A binder for this site on the BAX-like apoptosis regulator from Gadus had to cover nonpolar side chains on the target's helices while accommodating the charged groups and loop backbone around them. Burying the former is generally favorable, whereas burying the latter without partners carries a cost. Every structure and binding outcome described here was computed rather than measured.

Target sequence: MDGGGDEISDERIAEACLRGVMEEELREGHLDVEAPALPPGPEPQSEAERDLMDELGRRVRQQSSLLKGNQELQDSIDGVIRMPGSMMDKFSQLAGKVFKNGVTWDKIILLFYVAGRMAIKVMEDNLPLLVIEIFKIALNYFKEKLLGWVTSHGGW

Starting minibinder, 90 residues: SEEEEEELEKRFVELWNRVLEGENYEETLREQGEVLERLGFFDDPEIAKVFRRLQKREPLTFSEAFFLYDAFDEKAREYEKKQEKREEEQ

In silico complex, binder last:
Amino acid sequence: MDGGGDEISDERIAEACLRGVMEEELREGHLDVEAPALPPGPEPQSEAERDLMDELGRRVRQQSSLLKGNQELQDSIDGVIRMPGSMMDKFSQLAGKVFKNGVTWDKIILLFYVAGRMAIKVMEDNLPLLVIEIFKIALNYFKEKLLGWVTSHGGW
Amino acid sequence: SEEEEEELEKRFVELWNRVLEGENYEETLREQGEVLERLGFFDDPEIAKVFRRLQKREPLTFSEAFFLYDAFDEKAREYEKKQEKREEEQ
Repeated sequence: MDGGGDEISDERIAEACLRGVMEEELREGHLDVEAPALPPGPEPQSEAERDLMDELGRRVRQQSSLLKGNQELQDSIDGVIRMPGSMMDKFSQLAGKVFKNGVTWDKIILLFYVAGRMAIKVMEDNLPLLVIEIFKIALNYFKEKLLGWVTSHGGW
Repeated sequence: SEEEEEELEKRFVELWNRVLEGENYEETLREQGEVLERLGFFDDPEIAKVFRRLQKREPLTFSEAFFLYDAFDEKAREYEKKQEKREEEQ
């Protein structure tokens, strides 16, 4: 579908949010192997996008702190990550658990947090190309499964 | 030859998938380096620089990892598209 110029792109905002979550988790997750310096995310193309990206960044940091204290969640993530299998299979399984009872804005943030946790695990083995793999898998999942929900609920 | 290049491209894709699985990473990267050299990837000095760092397990910046991932993913997708078109034309 041909899209006109849009002052807010829900996809671009999601990409920036996902990148920010993964960057923050990688920075906090391990110090024995220096985490990659992440490139800047997509540039906001309006002041509205910039304000929204900044607000989502703040909410992600707040949610990340809360999610780190949730031991049941951490155990569930770690259990799936330890299984053999592709990053796609693991991400799909975790996404299924996250959205079992439907989509909410907080669960979309949780999914991005899950991607960050997976990135930490692969960087514990110094596997930087898998970080990119996880990023692309998570972004594609958003495009295919969540973008419609986001746009139908007013956008970010 | 075209046949030899096709076999190298098939091997590249096989090894790239193993890299993305994360198992036998160092051995897989060693074999991939040999294939990349024969496919001419190292004619681009930036690919050669970043892949050498990866192969030595030296830290990559996110931009370096992204760059290398996209270069390999693009090559793999080009090969897969060629195979799909050949099968459709059968």

Each design was made from, and compared with, the best one so far, called the baseline. All changes were in the binder.

The first design, R57L, replaced a loop arginine that hydrogen-bonded to the backbone of target Asp125 and Asn126. Predicted affinity showed a large decline from the baseline. No reliable bound structure emerged, probably because a leucine side chain cannot donate hydrogen bonds. The change was dropped.

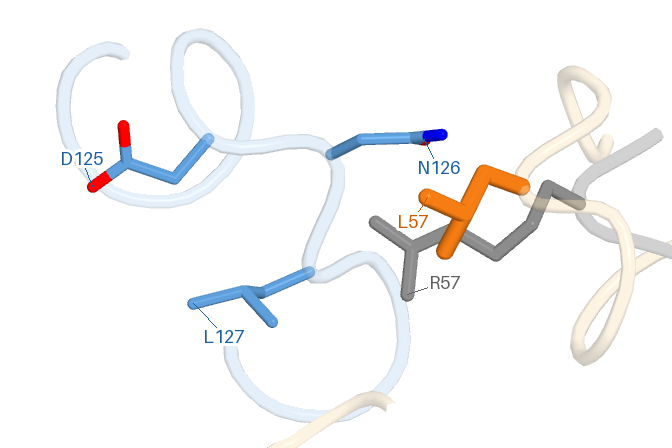
R57L beside target Asp125, Asn126 and Leu127, with the old side chain gray, the new one orange and target residues blue. Dashes in these pictures mark polar contacts in a single prediction; only those that persist from model to model count as bonds in the text.

F62I+Y69V altered helix 4, where Phe62 lay against target Pro36 to Pro39 and Ile132, and Tyr69 against target Ile132, Glu133 and Lys136. Against the baseline, the variant lost heavily on predicted affinity. It could not be placed with confidence. The smaller side chains may have covered too little surface, although their effects were not separated.

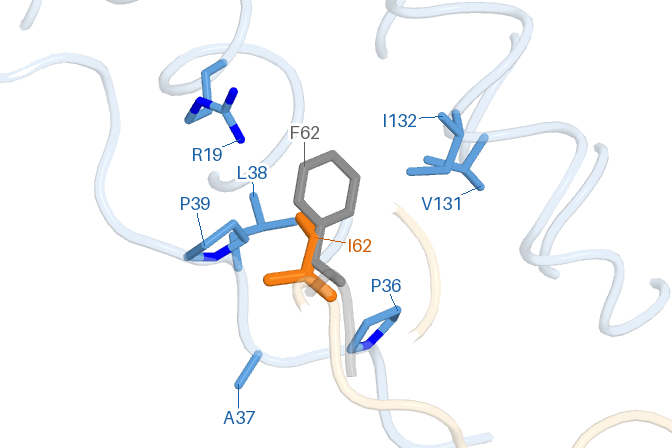
F62I, laid onto the earlier pose, with target Pro36 to Pro39 and Ile132.

L20W+A65Y enlarged Leu20, which touched target Glu133, and Ala65, which touched target Ile132. The computed affinity trailed that of the baseline. The binder adopted a different pose, with Tyr65 against target Trp105 and hydrogen-bonded to Asp106, while Trp20 had no lasting partner. A ring at position 65 probably did not fit the original interface.

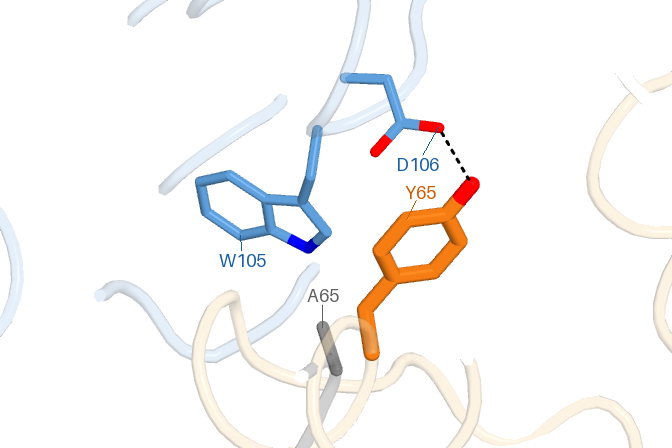
A65Y with target Trp105 and Asp106, the old binder laid onto the new pose.

Q32L changed a helix 2 glutamine that made no consistent contact with the target. Checked in silico, it looked like an upgrade and became the baseline. Leu32 also stayed off the target, so its contacts did not explain the gain.

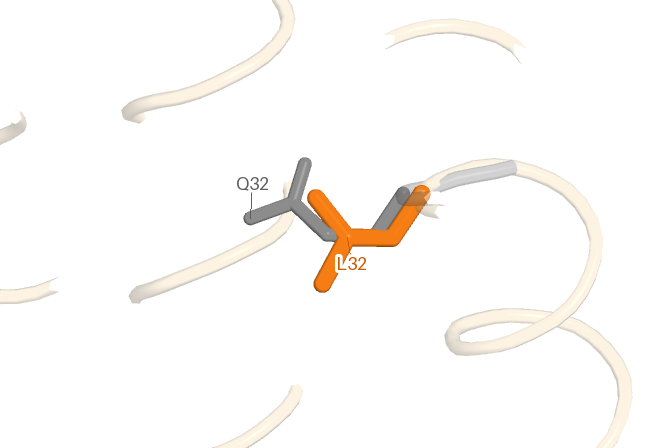
Q32L, with no target residue near enough to be drawn.

R57V+L60A+F62H replaced Arg57, bonded to the target backbone, Leu60, resting on target Pro128, and Phe62, now against target Leu38, Pro39 and Ile132. With these changes, the complex was predicted to weaken greatly. The pose shifted, Val57 only grazed target Asn126, and Ala60 lost contact. His62 met target Val33 and Pro128 and hydrogen-bonded to Asn126 and the Glu34 backbone, which apparently did not compensate.

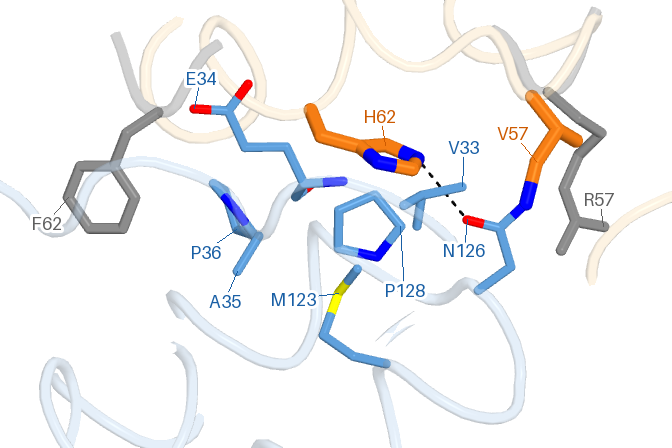
F62H and R57V with target Val33, Glu34, Asn126 and Pro128, the old binder laid onto the new pose.

L20Y+G22Y placed tyrosines at Leu20, next to target Glu133, and at loop residue Gly22, which brushed target Leu127 and Leu130. The prediction classed the mutant as strongly affinity-reducing. No dependable pose was found. Crowding by either ring was a possible cause.

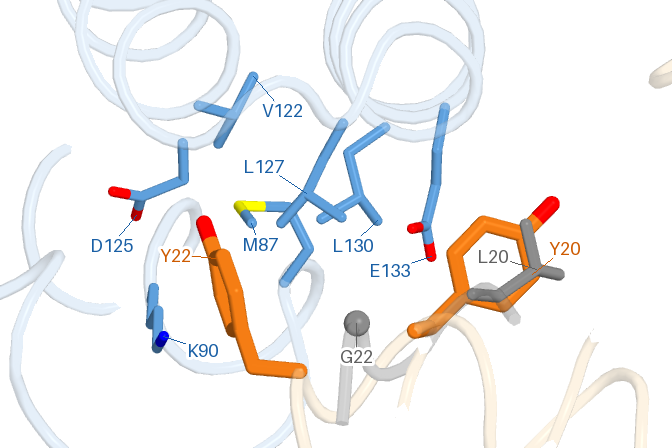
G22Y and L20Y with target residues including Leu127, Leu130 and Glu133.

Y25L+L60F+F66L exchanged Tyr25 of helix 2, which covered target Leu127, Leu60 on target Pro128, and Phe66 of helix 4, which met target Ile132, Phe135 and Lys136. Computed affinity registered a steep decline from the baseline. The binding mode became uncertain. All the replacements were hydrophobic, suggesting that shape also mattered somewhere among these positions.

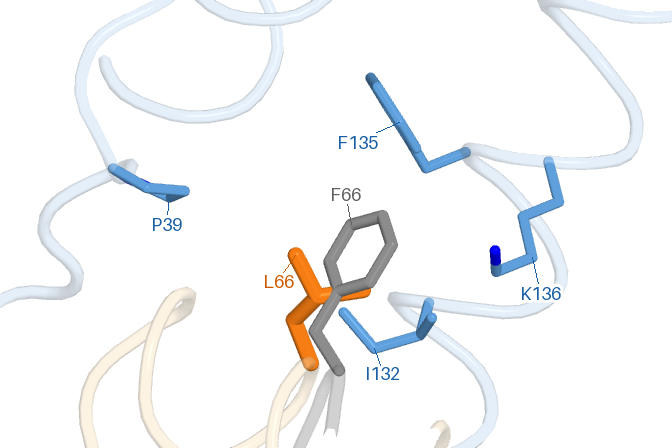
F66L with target Pro39, Ile132, Phe135 and Lys136.

L54G+F62R+Y69H removed the helix 3 side chain covering target Pro128 and Leu129. It also replaced Phe62, on target Leu38, Pro39 and Ile132, and Tyr69, by now hydrogen-bonded to target Glu133. The variant lost to the baseline by a wide margin on modelled affinity. It yielded no trustworthy pose; lost nonpolar packing was a plausible cause, but no single change could be blamed.

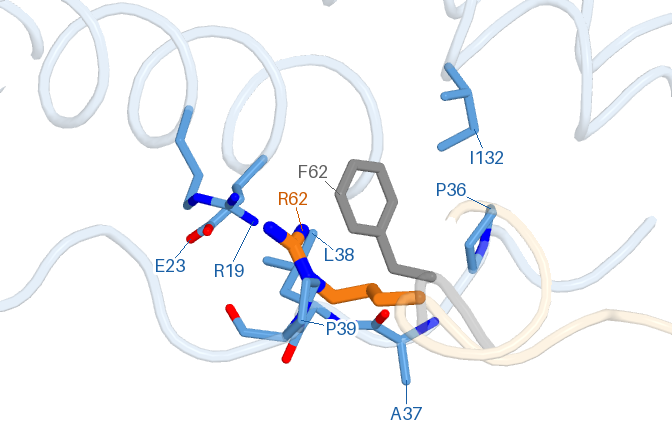
F62R, laid onto the earlier pose, with target Arg19, Leu38, Pro39 and Ile132.

T61S took a methyl group from a loop threonine that skimmed target Pro36 and Ala37. The expected affinity roughly equalled that of the baseline, and Thr61 was retained. Serine made the same marginal contacts, so the methyl appeared to contribute little.

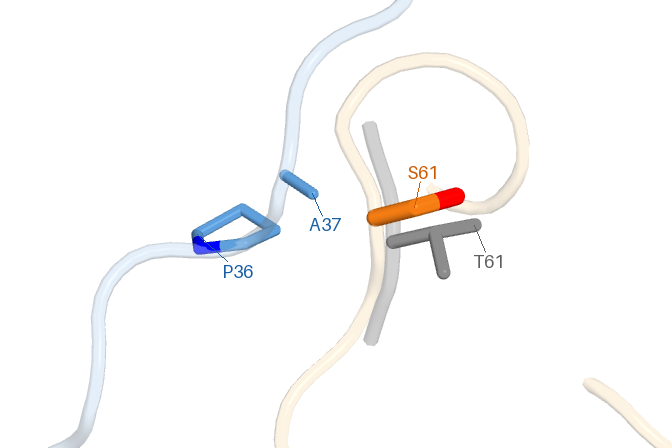
T61S with target Pro36 and Ala37.

L54T+A65W shortened Leu54, on target Pro128 and Leu129, and enlarged Ala65, on target Ile132. In silico, the pair looked like a downgrade. Thr54 had no stable contact, and in a different pose Trp65 lay against target Thr104, Trp105 and Asp106, hydrogen-bonding to the last. The resemblance to the Tyr65 design suggested that bulk at position 65 displaced the binder, although neither ring was tested alone.

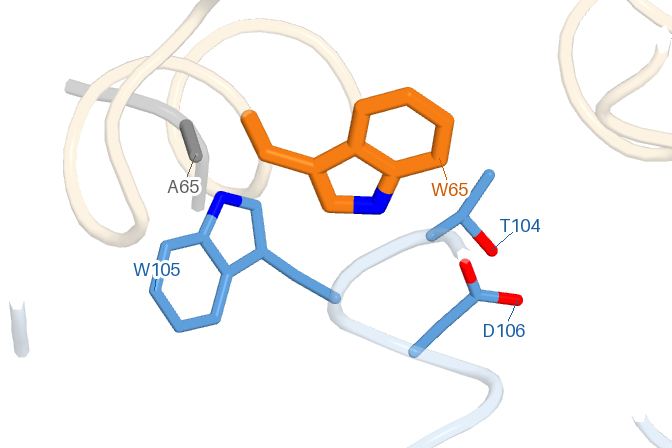
A65W with target Thr104, Trp105 and Asp106, the old binder laid onto the new pose.

G22A+P59K changed loop residues at the rim: Gly22 lightly touched target Leu127 and Leu130, and Pro59 brushed target Glu34. Owing to the pair, the modelled complex strengthened, and both changes were carried forward. Ala22 kept the same faint contacts, Lys59 grazed target Leu31 and Asn126, and binder Ala65 gained packing against target Pro128. Altered loop flexibility may have improved the seating, but neither change could be credited alone.

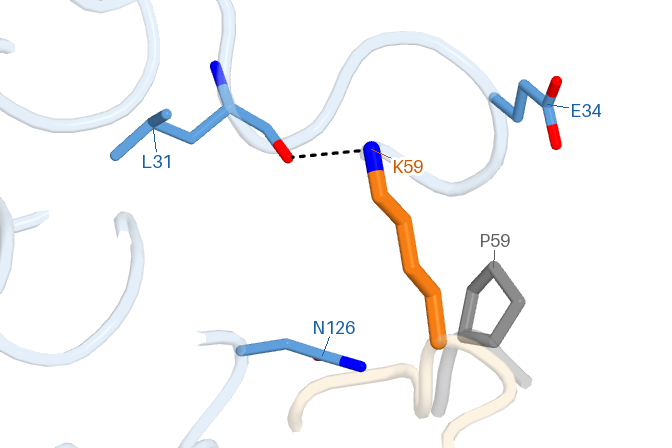
P59K with target Leu31, Glu34 and Asn126.

F62E put a carboxylate in place of Phe62, which in this baseline contacted target Leu26, Leu38 and Val131. The mutant was classed as affinity-reducing in the prediction and was not kept. Glu62 packed only against target Ala37, consistent with a charged side chain being a poor substitute for a ring among nonpolar neighbors.

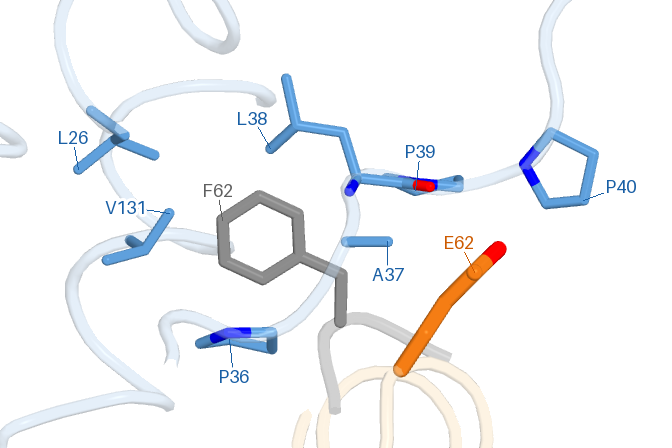
F62E with target Leu26, Ala37, Leu38 and Val131.

F62W+S63D+F66M changed the same phenylalanine and its helix 4 neighbors: Ser63, which just reached target Leu38 and Pro39, and Phe66, against target Pro39, Ile132, Phe135 and Lys136. The predicted affinity exceeded that of the baseline, and all three changes were adopted. Trp62 spanned target Arg19, Met22 and Glu23 on one helix and Val131, Ile132 and Phe135 on another. Asp63 formed a salt bridge with target Arg19, Met66 stayed on target Ile132 and Phe135, and binder Leu68 regained contact with target Leu129. The broader ring and the charge pair were likely contributors, though neither was isolated.

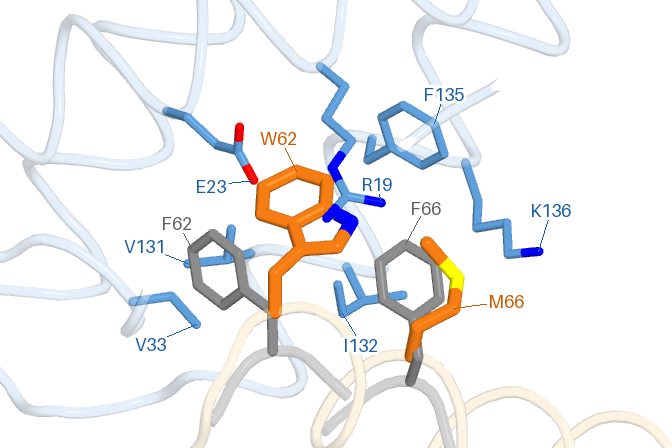
F62W and F66M with target Arg19, Glu23, Val131, Ile132 and Phe135.

R57K+L60M+L68A replaced Arg57, still bonded to the backbone of target Asp125 and Asn126, Leu60 on target Pro128, and helix 4 residue Leu68 on target Leu129. The computational check indicated a downgrade. Met60 held its contact, but Lys57 lost the hydrogen bonds and Ala68 scarcely reached its partner. These losses apparently outweighed a new salt bridge from binder Lys59 to target Glu34 and contact between binder Trp62 and target Pro36.

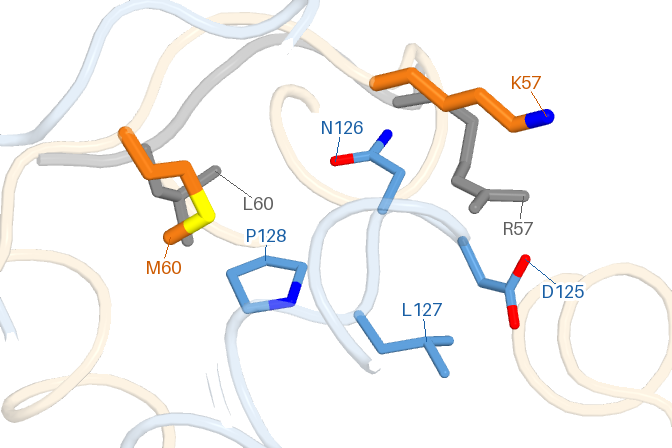
R57K and L60M with target Asp125 to Pro128.

T61Y+A65D changed Thr61, now against target Glu34, and Ala65, against target Pro128 and Ile132. The complex was predicted to weaken sharply as a result. Tyr61 only brushed target Pro36, while Asp65 remained against the same nonpolar residues, where burying a charge was probably costly. Binder Leu60 also lost target Pro128, and binder Trp62 lost target Arg19 and Met22, although binder Glu21 reached target Ser86.

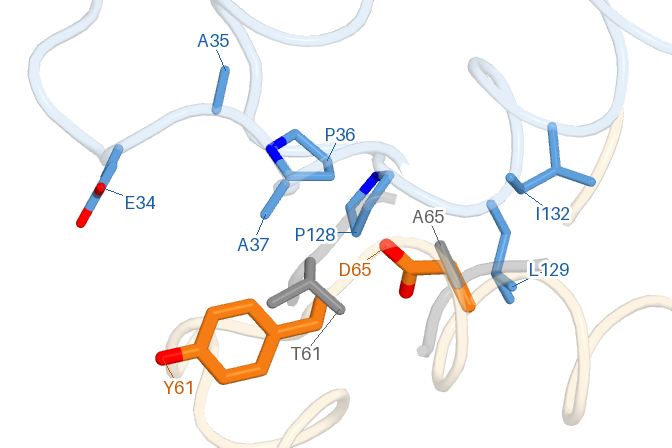
A65D and T61Y with target Glu34, Pro36, Pro128 and Ile132.

L54I+W62E altered the branching of Leu54, on target Pro128 and Leu129, and removed the indole that bridged the target helices carrying Met22 and Ile132. Predicted affinity showed a large decline from the baseline. Ile54 kept only target Leu129, and binder Arg57 lost its bond to the backbone of target Asn126. Glu62 formed a salt bridge with target Arg19 and touched Leu38, but, as with F62E, it seemed unable to replace aromatic packing.

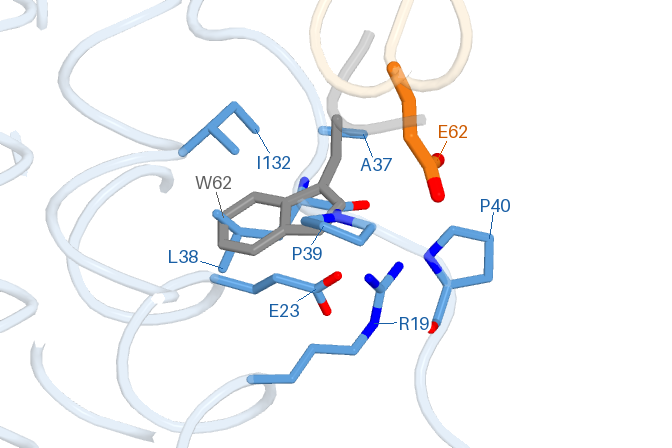
W62E with target Arg19, Glu23, Leu38 and Ile132.

The best design overall was the one produced by F62W+S63D+F66M. It carried G22A+Q32L+P59K+F62W+S63D+F66M in all, had a confidently modelled interface, and was predicted to bind far better than the starting design.

Final sequence: SEEEEEELEKRFVELWNRVLEAENYEETLRELGEVLERLGFFDDPEIAKVFRRLQKREKLTWDEAMFLYDAFDEKAREYEKKQEKREEEQ

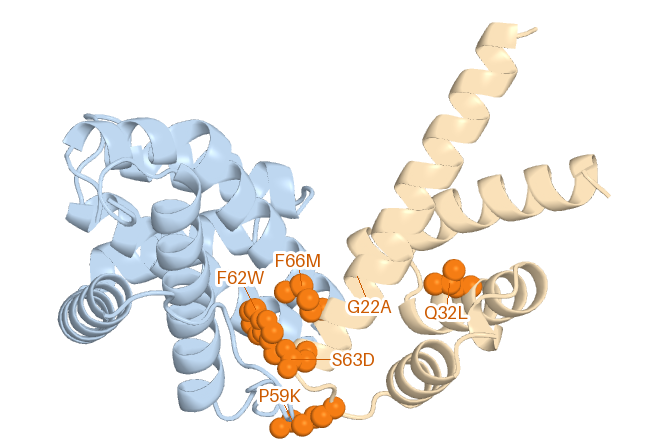
The final complex, with the target pale blue, the binder pale orange and side chains that differ from the start as orange spheres.

The predictions favored a close nonpolar fit over the target stretch from Leu127 to Phe135. Binder Trp16, Tyr25, Leu54, Leu60 and Leu68 covered target Leu127 to Leu129, binder Met66 and Tyr69 lay on target Ile132, and binder Leu20 met target Glu133. Position 62 did best with a large aromatic side chain, ultimately tryptophan reaching across the target helices, and position 65 with a small nonpolar one. Among polar residues, the predictions favored binder Arg57 for hydrogen bonds to the target backbone. The best model also paired binder Asp63 and Asp70 with target Arg19 and Lys136, respectively. Outside the main contacts, binder Leu32 helped on its own, and Ala22 and Lys59 helped as a pair.

Single changes argued against leucine at binder position 57 and glutamate at 62. Combined changes argued, less directly, against other replacements for Arg57, bulk or negative charge at 65, large rings at 20 and 22, and trimming or reshaping Leu54, Leu68 and Tyr69. New hydrogen bonds or salt bridges did not rescue predicted affinity in designs that gave up the central packing or the arginine's hold on the backbone.